The target is the protein with UniProt accession O67189. The site considered here is mostly helical, with a few strand and loop residues, and mixes hydrophobic side chains with charged ones.

Target sequence: METTIFQFQKTFFTKPPKERVFVLHGEEQYLIRTFLSKLKEKYGENYTVLWGDEISEEEFYTALSETSIFGGSKEKAVVIYNFGDFLKKLGRKKKEKERLIKVLRNVKSNYVFIVYDAKLQKQELSSEPLKSVASFGGIVVANRLSKERIKQLVLKKFKEKGINVENDALEYLLQLTGYNLMELKLEVEKLIDYASEKKILTLDEVKRVAFSVSENVNVFEFVDLLLLKDYEKALKVLDSLISFGIHPLQIMKILSSYALKLYTLKRLEEKGEDLNKAMESVGIKNNFLKMKFKSYLKANSKEDLKNLILSLQRIDAFSKLYFQDTVQLLRDFLTSRLEREVVKNTSHGG

The binder is a 122-residue nanobody, starting as: QVQLQESGGGLVQPGGSLRLSCAASGFTFSSYDMSWVRQAPGEGREWVSSISDSGGYTYYADSVKGRFTIARDNVKNTLYLLMDSLKSDDTAVYYCAKEDYPWDYSGAFDYWGQGTQVTVSS

Structure prediction before any mutation:
Amino acid sequence: METTIFQFQKTFFTKPPKERVFVLHGEEQYLIRTFLSKLKEKYGENYTVLWGDEISEEEFYTALSETSIFGGSKEKAVVIYNFGDFLKKLGRKKKEKERLIKVLRNVKSNYVFIVYDAKLQKQELSSEPLKSVASFGGIVVANRLSKERIKQLVLKKFKEKGINVENDALEYLLQLTGYNLMELKLEVEKLIDYASEKKILTLDEVKRVAFSVSENVNVFEFVDLLLLKDYEKALKVLDSLISFGIHPLQIMKILSSYALKLYTLKRLEEKGEDLNKAMESVGIKNNFLKMKFKSYLKANSKEDLKNLILSLQRIDAFSKLYFQDTVQLLRDFLTSRLEREVVKNTSHGG
Amino acid sequence: QVQLQESGGGLVQPGGSLRLSCAASGFTFSSYDMSWVRQAPGEGREWVSSISDSGGYTYYADSVKGRFTIARDNVKNTLYLLMDSLKSDDTAVYYCAKEDYPWDYSGAFDYWGQGTQVTVSS
Repeated sequence: METTIFQFQKTFFTKPPKERVFVLHGEEQYLIRTFLSKLKEKYGENYTVLWGDEISEEEFYTALSETSIFGGSKEKAVVIYNFGDFLKKLGRKKKEKERLIKVLRNVKSNYVFIVYDAKLQKQELSSEPLKSVASFGGIVVANRLSKERIKQLVLKKFKEKGINVENDALEYLLQLTGYNLMELKLEVEKLIDYASEKKILTLDEVKRVAFSVSENVNVFEFVDLLLLKDYEKALKVLDSLISFGIHPLQIMKILSSYALKLYTLKRLEEKGEDLNKAMESVGIKNNFLKMKFKSYLKANSKEDLKNLILSLQRIDAFSKLYFQDTVQLLRDFLTSRLEREVVKNTSHGG
Repeated sequence: QVQLQESGGGLVQPGGSLRLSCAASGFTFSSYDMSWVRQAPGEGREWVSSISDSGGYTYYADSVKGRFTIARDNVKNTLYLLMDSLKSDDTAVYYCAKEDYPWDYSGAFDYWGQGTQVTVSS
């Protein structure tokens, strides 16, 4: 079966199709991520994410075949990212592709969602294993929305909150974000909060409140919260990043890079180096980033940063050596840090 | 002002055919998915068929699959429903509906036409 994400979401959550395996792809990635967020809400503990670049063949096949052994069988939703990387691990062997197709065809008690971060070309969809998935499962496409459709979605959201947006303010917002739904959702939510009492938004107000792409939902927000020791908010942002399909290795790479730079800056400060010059030596030249790194240095001791680096190294090693879920290891790390902060505040503030 | 005007309903014998039309105005028709929805006497509304904004994807309720065909003409701003092999169970008021694209998965229809009566009687 082949369908759009809009049609698929209308039926899947009310009267799901008989097919069990679906490929999600398309240019409008926000719509895919929003569908997966609803899927996670529905399935709760039975929502499982697999990363095709991190898991073994045996782990992959086990997750697809897994059913409850102890009665009370609950269907699961298995979401697969980086499926292309998994296919590369299988290589070009015909027998391995035939085994994969057989396993996917025989999924009976779970739903499987193979998620792509771009629109697939016709040649890719006509190649195995996706050609076979199209016959026994479904191909779900999230096509780009027209600019008119995106404009009307934004207008509807403001109208729902009773906010009157001037036409030039609206057009500025749409151009600023390049009609990107993920960015628009965040900026519109900020503008709604800003205009909650006034009930009107002018061009000048949108220019003051709305920001460009780099400050939206991304890994840098998570890193910022973690380094400022707001572990409760960091946990919420981590969950959001994973729901939107951000790879945990990207999170680890950025966080590790920042931690190492901060540790180096602490060492240079101890040697009497000028902080501004030291920051430039580790590649921090932007005034905004310099201000953020000064805040991070104030919030973290050299020992804090050393312990963070060691913890990140353990998380990376445990992910690889014991095949443990990187996201769960990060979540456990943050939860442990949050629990330590709560104990400190209640014991010492007491 | 969004306006949807259905036409082409009528009385038909079982096994007969009808072509419904919906003239759209007051919005950029080619930018929206469109649907047919029906309501039998004393019943709730039942989704019948949907078509994507470009016309590249079509969807049907199981009850009408293989008998009904949805189509659109984005130059004439017109939605169609070709109904073949009509049954008494197809007796309903048929509505043309404009799809709402949800910010947060609402999936609701914004606007409805006034409807056109289809009656299938032996």

Numbering runs sequentially along each chain, not by an antibody scheme. Every structure and binding effect described here is computed rather than measured. Each variant makes replacements in the current lead, the best binder so far.

What's the verdict on Y101F, P102E and A108Y, all in the binder's CDR3 loop? Neutral: predicted binding stays equally poor. Neither this variant nor the start settles into a reliable position on the target, so there are no contacts to compare. The start remains the current lead.

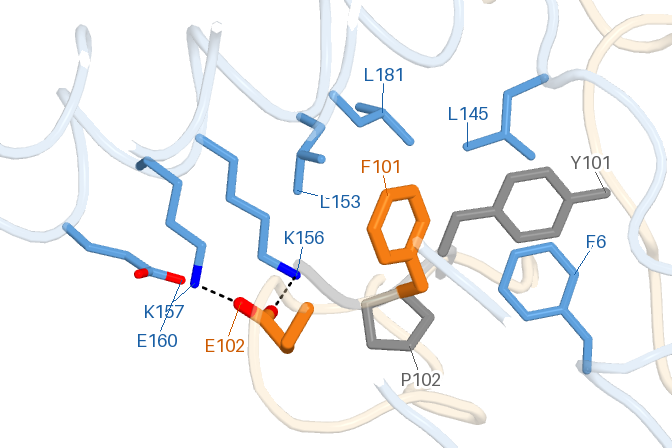
Y101F and P102E are shown with target F6, L153 and K157, with old side chains gray, new ones orange and target residues blue. These views use one predicted model apiece and draw its polar contacts as dashes; the text counts only contacts that most of the models share.

Do P102D, Y105F and A108S in CDR3 make this a better binder? Yes, a far better one in the prediction. A defined pose emerges, with binder F105 nestled against target F6, Y30, L31, L145, L153 and L181, its backbone hydrogen-bonded to Q9. Binder D102 only grazes target L153, and S108 makes no lasting contact. Phenylalanine plausibly suits this oily patch because it has no hydroxyl to bury, though its effect is not isolated. This variant becomes the current lead.

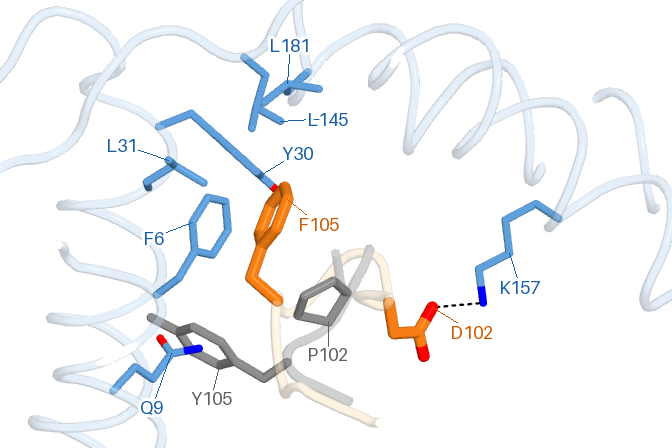
Y105F and P102D are shown with target F6, Q9, Y30 and L31.

If we make Y101H and S108D, do we lose affinity? Yes, predicted affinity falls. Binder Y101 rests against target F6 and R149 in the current lead, whereas the variant cannot be placed reliably. Smaller, more polar histidine may pack less well, but the new charge at binder position 108 could also matter. Neither replacement is kept.

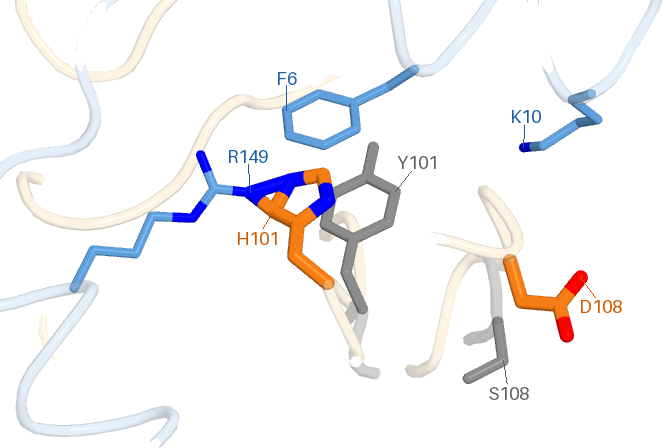
Y101H and S108D are shown with target F6, K10 and R149.

Say we engineer Y57H into CDR2 and S108E into CDR3: gain, loss or no real change? No real change in modelled binding. Binder Y57 hydrogen-bonds to target E2 and lies against E2, T3, T4 and V141, while H57 merely brushes K119 and N143. Binder position 108 stays disengaged, and Y59 rearranges its contacts, perhaps compensating. The current lead stands.

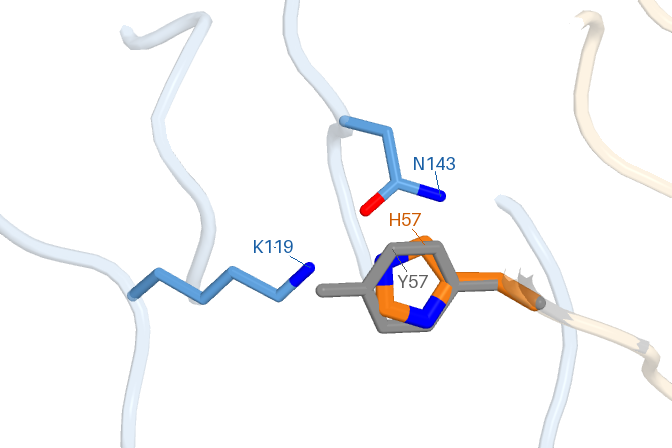
Y57H is shown with target K119 and N143, the old binder laid onto the new pose.

Does combining Y57H with S108Y and Y111H in CDR3 damage binding? It does; computed binding suffers, and no dependable pose remains. Neither S108 nor Y111 of the binder holds onto the target beforehand, and Y57H is tolerated in the previous variant, so the contacts do not explain the loss. The variant is dropped.

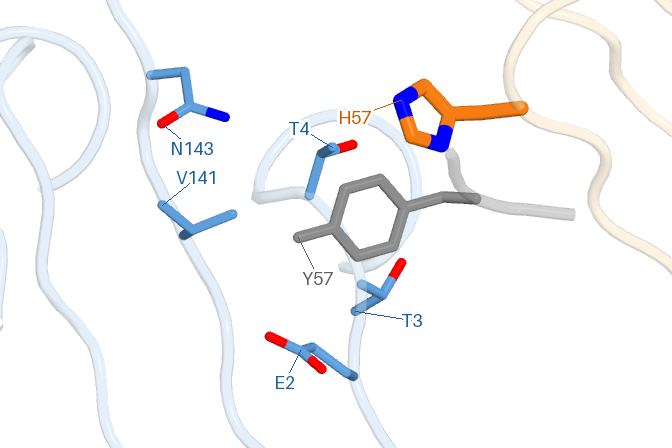
Y57H is shown with target E2, T3, T4 and V141.

Could you say whether D33E in CDR1, with Y101F and S106T in CDR3, is likely to hurt the interaction? No, it is predicted to help greatly. Binder D33 only skims target F6, whereas the longer E33 packs against F6 and T4 and hydrogen-bonds to T4, which binder Y59 stops doing. Binder F101 keeps target F6, adds L31 and makes a backbone hydrogen bond to R149. Binder T106 gives up serine's faint contacts with target Q9 and K38. Extra reach at 33 and a more hydrophobic ring at 101 may both contribute. All three replacements enter the current lead.

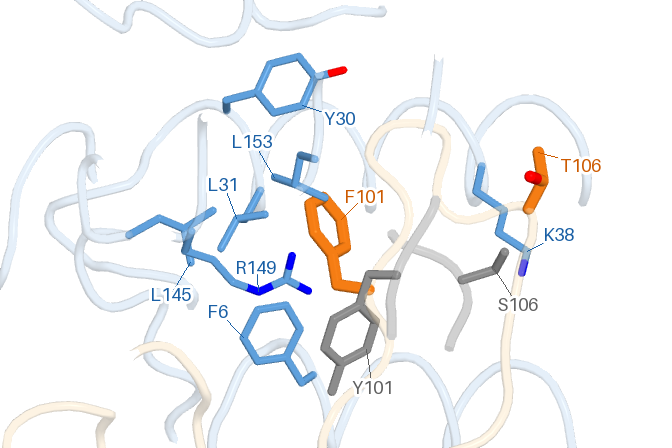
Y101F and S106T are shown with target F6, L31, K38 and R149.

What's the verdict on Y32H in CDR1 with K98R and G107A in CDR3? Unfavourable, with much weaker predicted binding. Binder H32 retains target R149 and hydrogen-bonds to Q152, which R98 now grazes. Binder A107 gains packing against target F6 and K10, but E33 lets go of target T4. The new contacts evidently do not offset the cost, whose source is unclear. Nothing carries forward.

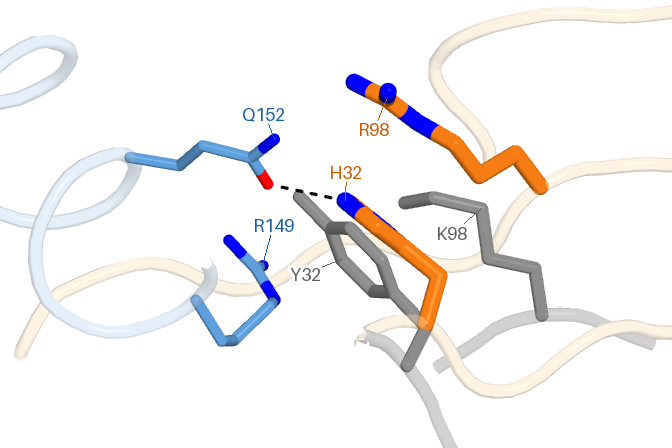
Y32H and K98R are shown with target R149 and Q152.

Does S50Y in CDR2 make this a better binder? No, it is predicted to be no different. Serine scarcely reaches target T4, while tyrosine hydrogen-bonds to it and leans on Q7. Binder E33 loses its own bond to T4, however, suggesting an even trade. The current lead keeps S50.

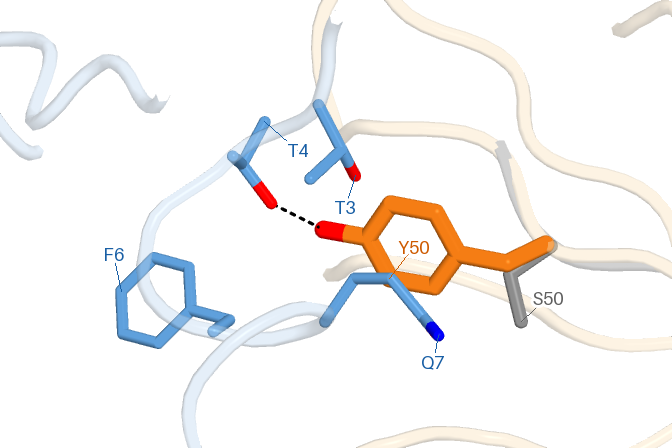
S50Y is shown with target T3, T4, F6 and Q7, the old binder laid onto the new pose.

If we make Y57D, do we lose affinity? No, predicted affinity is kept. In the current lead, binder Y57 lies against target K119, and aspartate turns this into a salt bridge. Meanwhile, binder D100 switches its salt bridge from target K156 to K10. With no clear net benefit, the replacement is set aside.

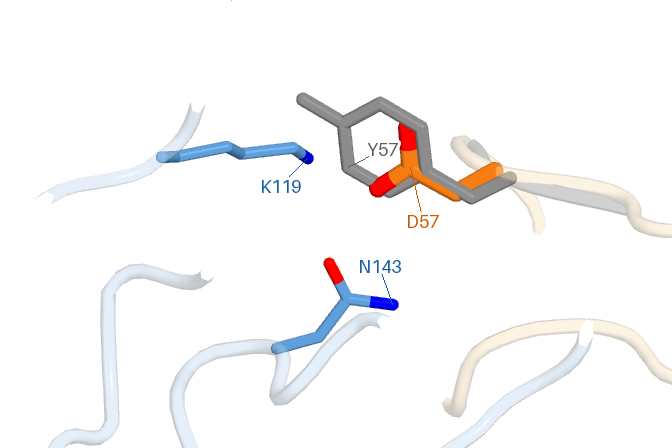
Y57D is shown with target K119 and N143.

Say we engineer Y57E into the binder: gain, loss or no real change? A gain in predicted binding. Glutamate likewise replaces ring packing with a salt bridge to target K119, this time without contact changes elsewhere. Since aspartate is neutral in effect, charge alone seems insufficient; the longer side chain may reach the lysine without disturbing the interface. E57 joins the current lead.

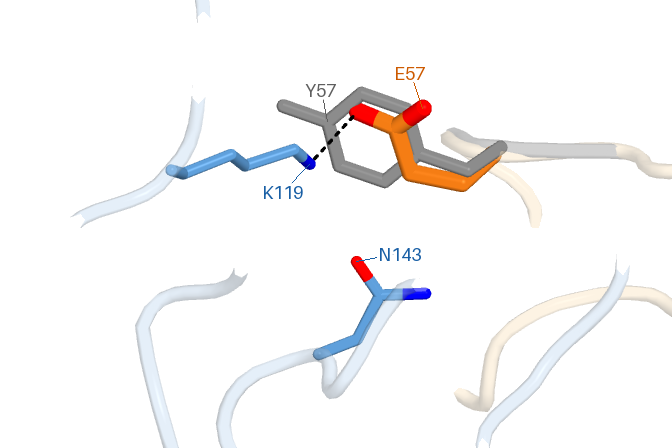
Y57E is shown with target K119 and N143.

Do D104E, G107A and S108Y in CDR3 damage binding? They don't; modelled binding is stable. Binder residue 104 trades its salt bridge with target K157 for one with K185 and a backbone hydrogen bond with K38, but approaches the like-charged E189. Binder A107 engages target F6 and Q9, and Y108 brushes target K10 and K156, while E33 loses target T4 and F6. Gains and losses appear to cancel, and the current lead stays.

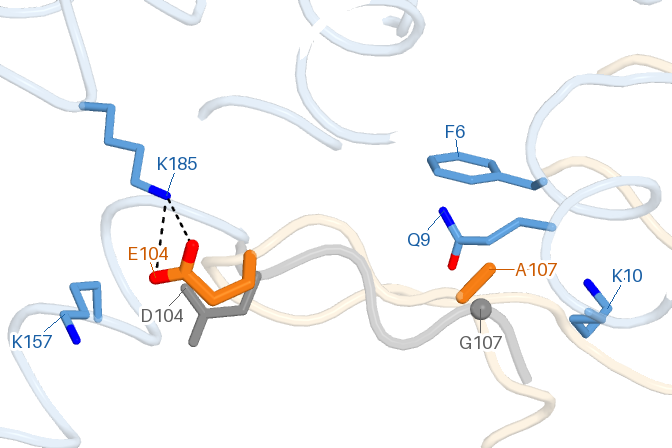
D104E and G107A are shown with target F6, Q9, K157 and K185.

Could you tell me whether S50Y, with D100E and G107A in CDR3, is likely to hurt the interaction? No, it is expected to stay about the same. Binder Y50 and A107 firm up light contacts with target T4 and Q9 respectively, while residue 100 still hardly meets target R149. Binder E33 leaves target T4 and F6 for a salt bridge with R149, seemingly another even exchange. The variant is not adopted.

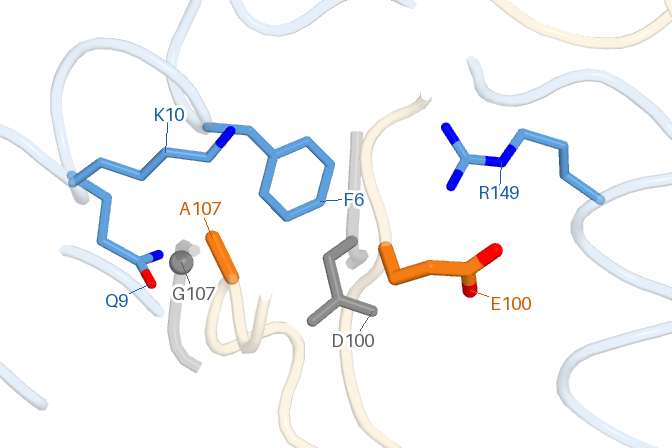
G107A and D100E are shown with target F6, Q9, K10 and R149.

What's the verdict on E57S, F101Y and T106S? Unfavourable, with far weaker computed binding. Binder S57 cannot form the salt bridge to target K119. Binder Y101 still packs against target F6 and L145 but loses Y30, L31, L153 and the backbone bond to R149, perhaps because its hydroxyl fits poorly there. Binder position 106 touches only lightly either way. The changes at 57 and 101 are the likelier causes, though their effects cannot be separated. The current lead holds.

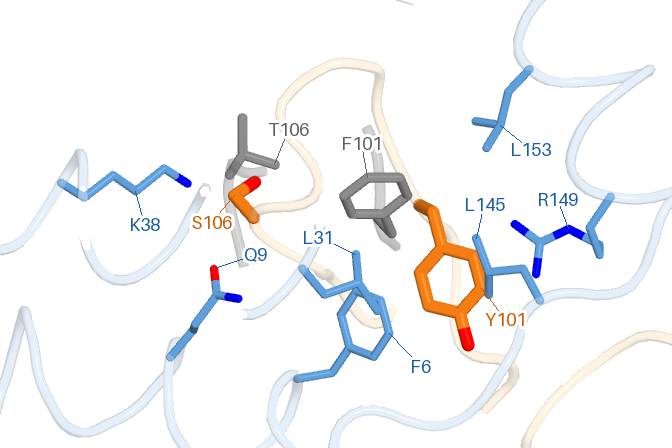
F101Y and T106S are shown with target F6, L31, L145, R149 and L153.

Do K98R, G107A and S108Y make this a better binder? No, a worse one by prediction. Binder A107 gains packing against target F6 and K10, and Y108 a hydrogen bond to target K156, but E33 again loses target T4 and F6. G107A and S108Y are tolerated alongside D104E, so suspicion falls on K98R. Neither lysine nor arginine there contacts the target steadily, so any harm is probably indirect. These replacements are discarded.

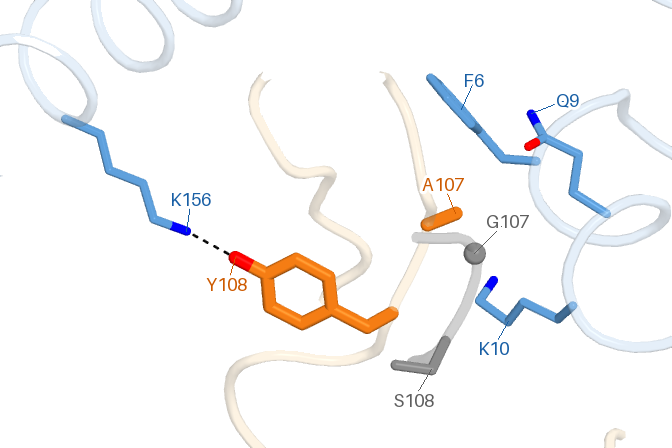
G107A and S108Y are shown with target F6, Q9, K10 and K156.

The best design overall is the Y57E variant, carrying D33E, Y57E, Y101F, P102D, Y105F, S106T and A108S. It is predicted to bind far better than the start, with moderate confidence in its interface.

Final sequence: QVQLQESGGGLVQPGGSLRLSCAASGFTFSSYEMSWVRQAPGEGREWVSSISDSGGETYYADSVKGRFTIARDNVKNTLYLLMDSLKSDDTAVYYCAKEDFDWDFTGSFDYWGQGTQVTVSS

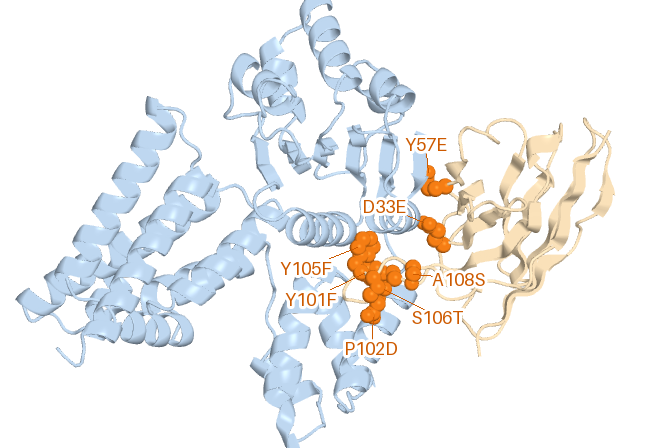
The final complex is shown with the target pale blue, the binder pale orange and side chains that differ from the start as orange spheres.

Against this target, the predictions favour an aromatic CDR3 core. Binder F101 and F105 share the hydrophobic surface around target F6 and L31, while binder W103 lies against target L153, V154, L184 and V188. Acidic side chains of suitable reach surround it: binder E33 meets target T4, and binder E57, E99 and D104 pair with target K119, R149 and K157 respectively. Binder Y32, W47, Y59 and F109 add further aromatic packing.

The predictions disfavour combinations that put a more polar ring at binder position 101 or arginine at 98. They also give no reason to enlarge binder positions 50, 107 or 108, where extra contacts repeatedly come with the loss of existing ones.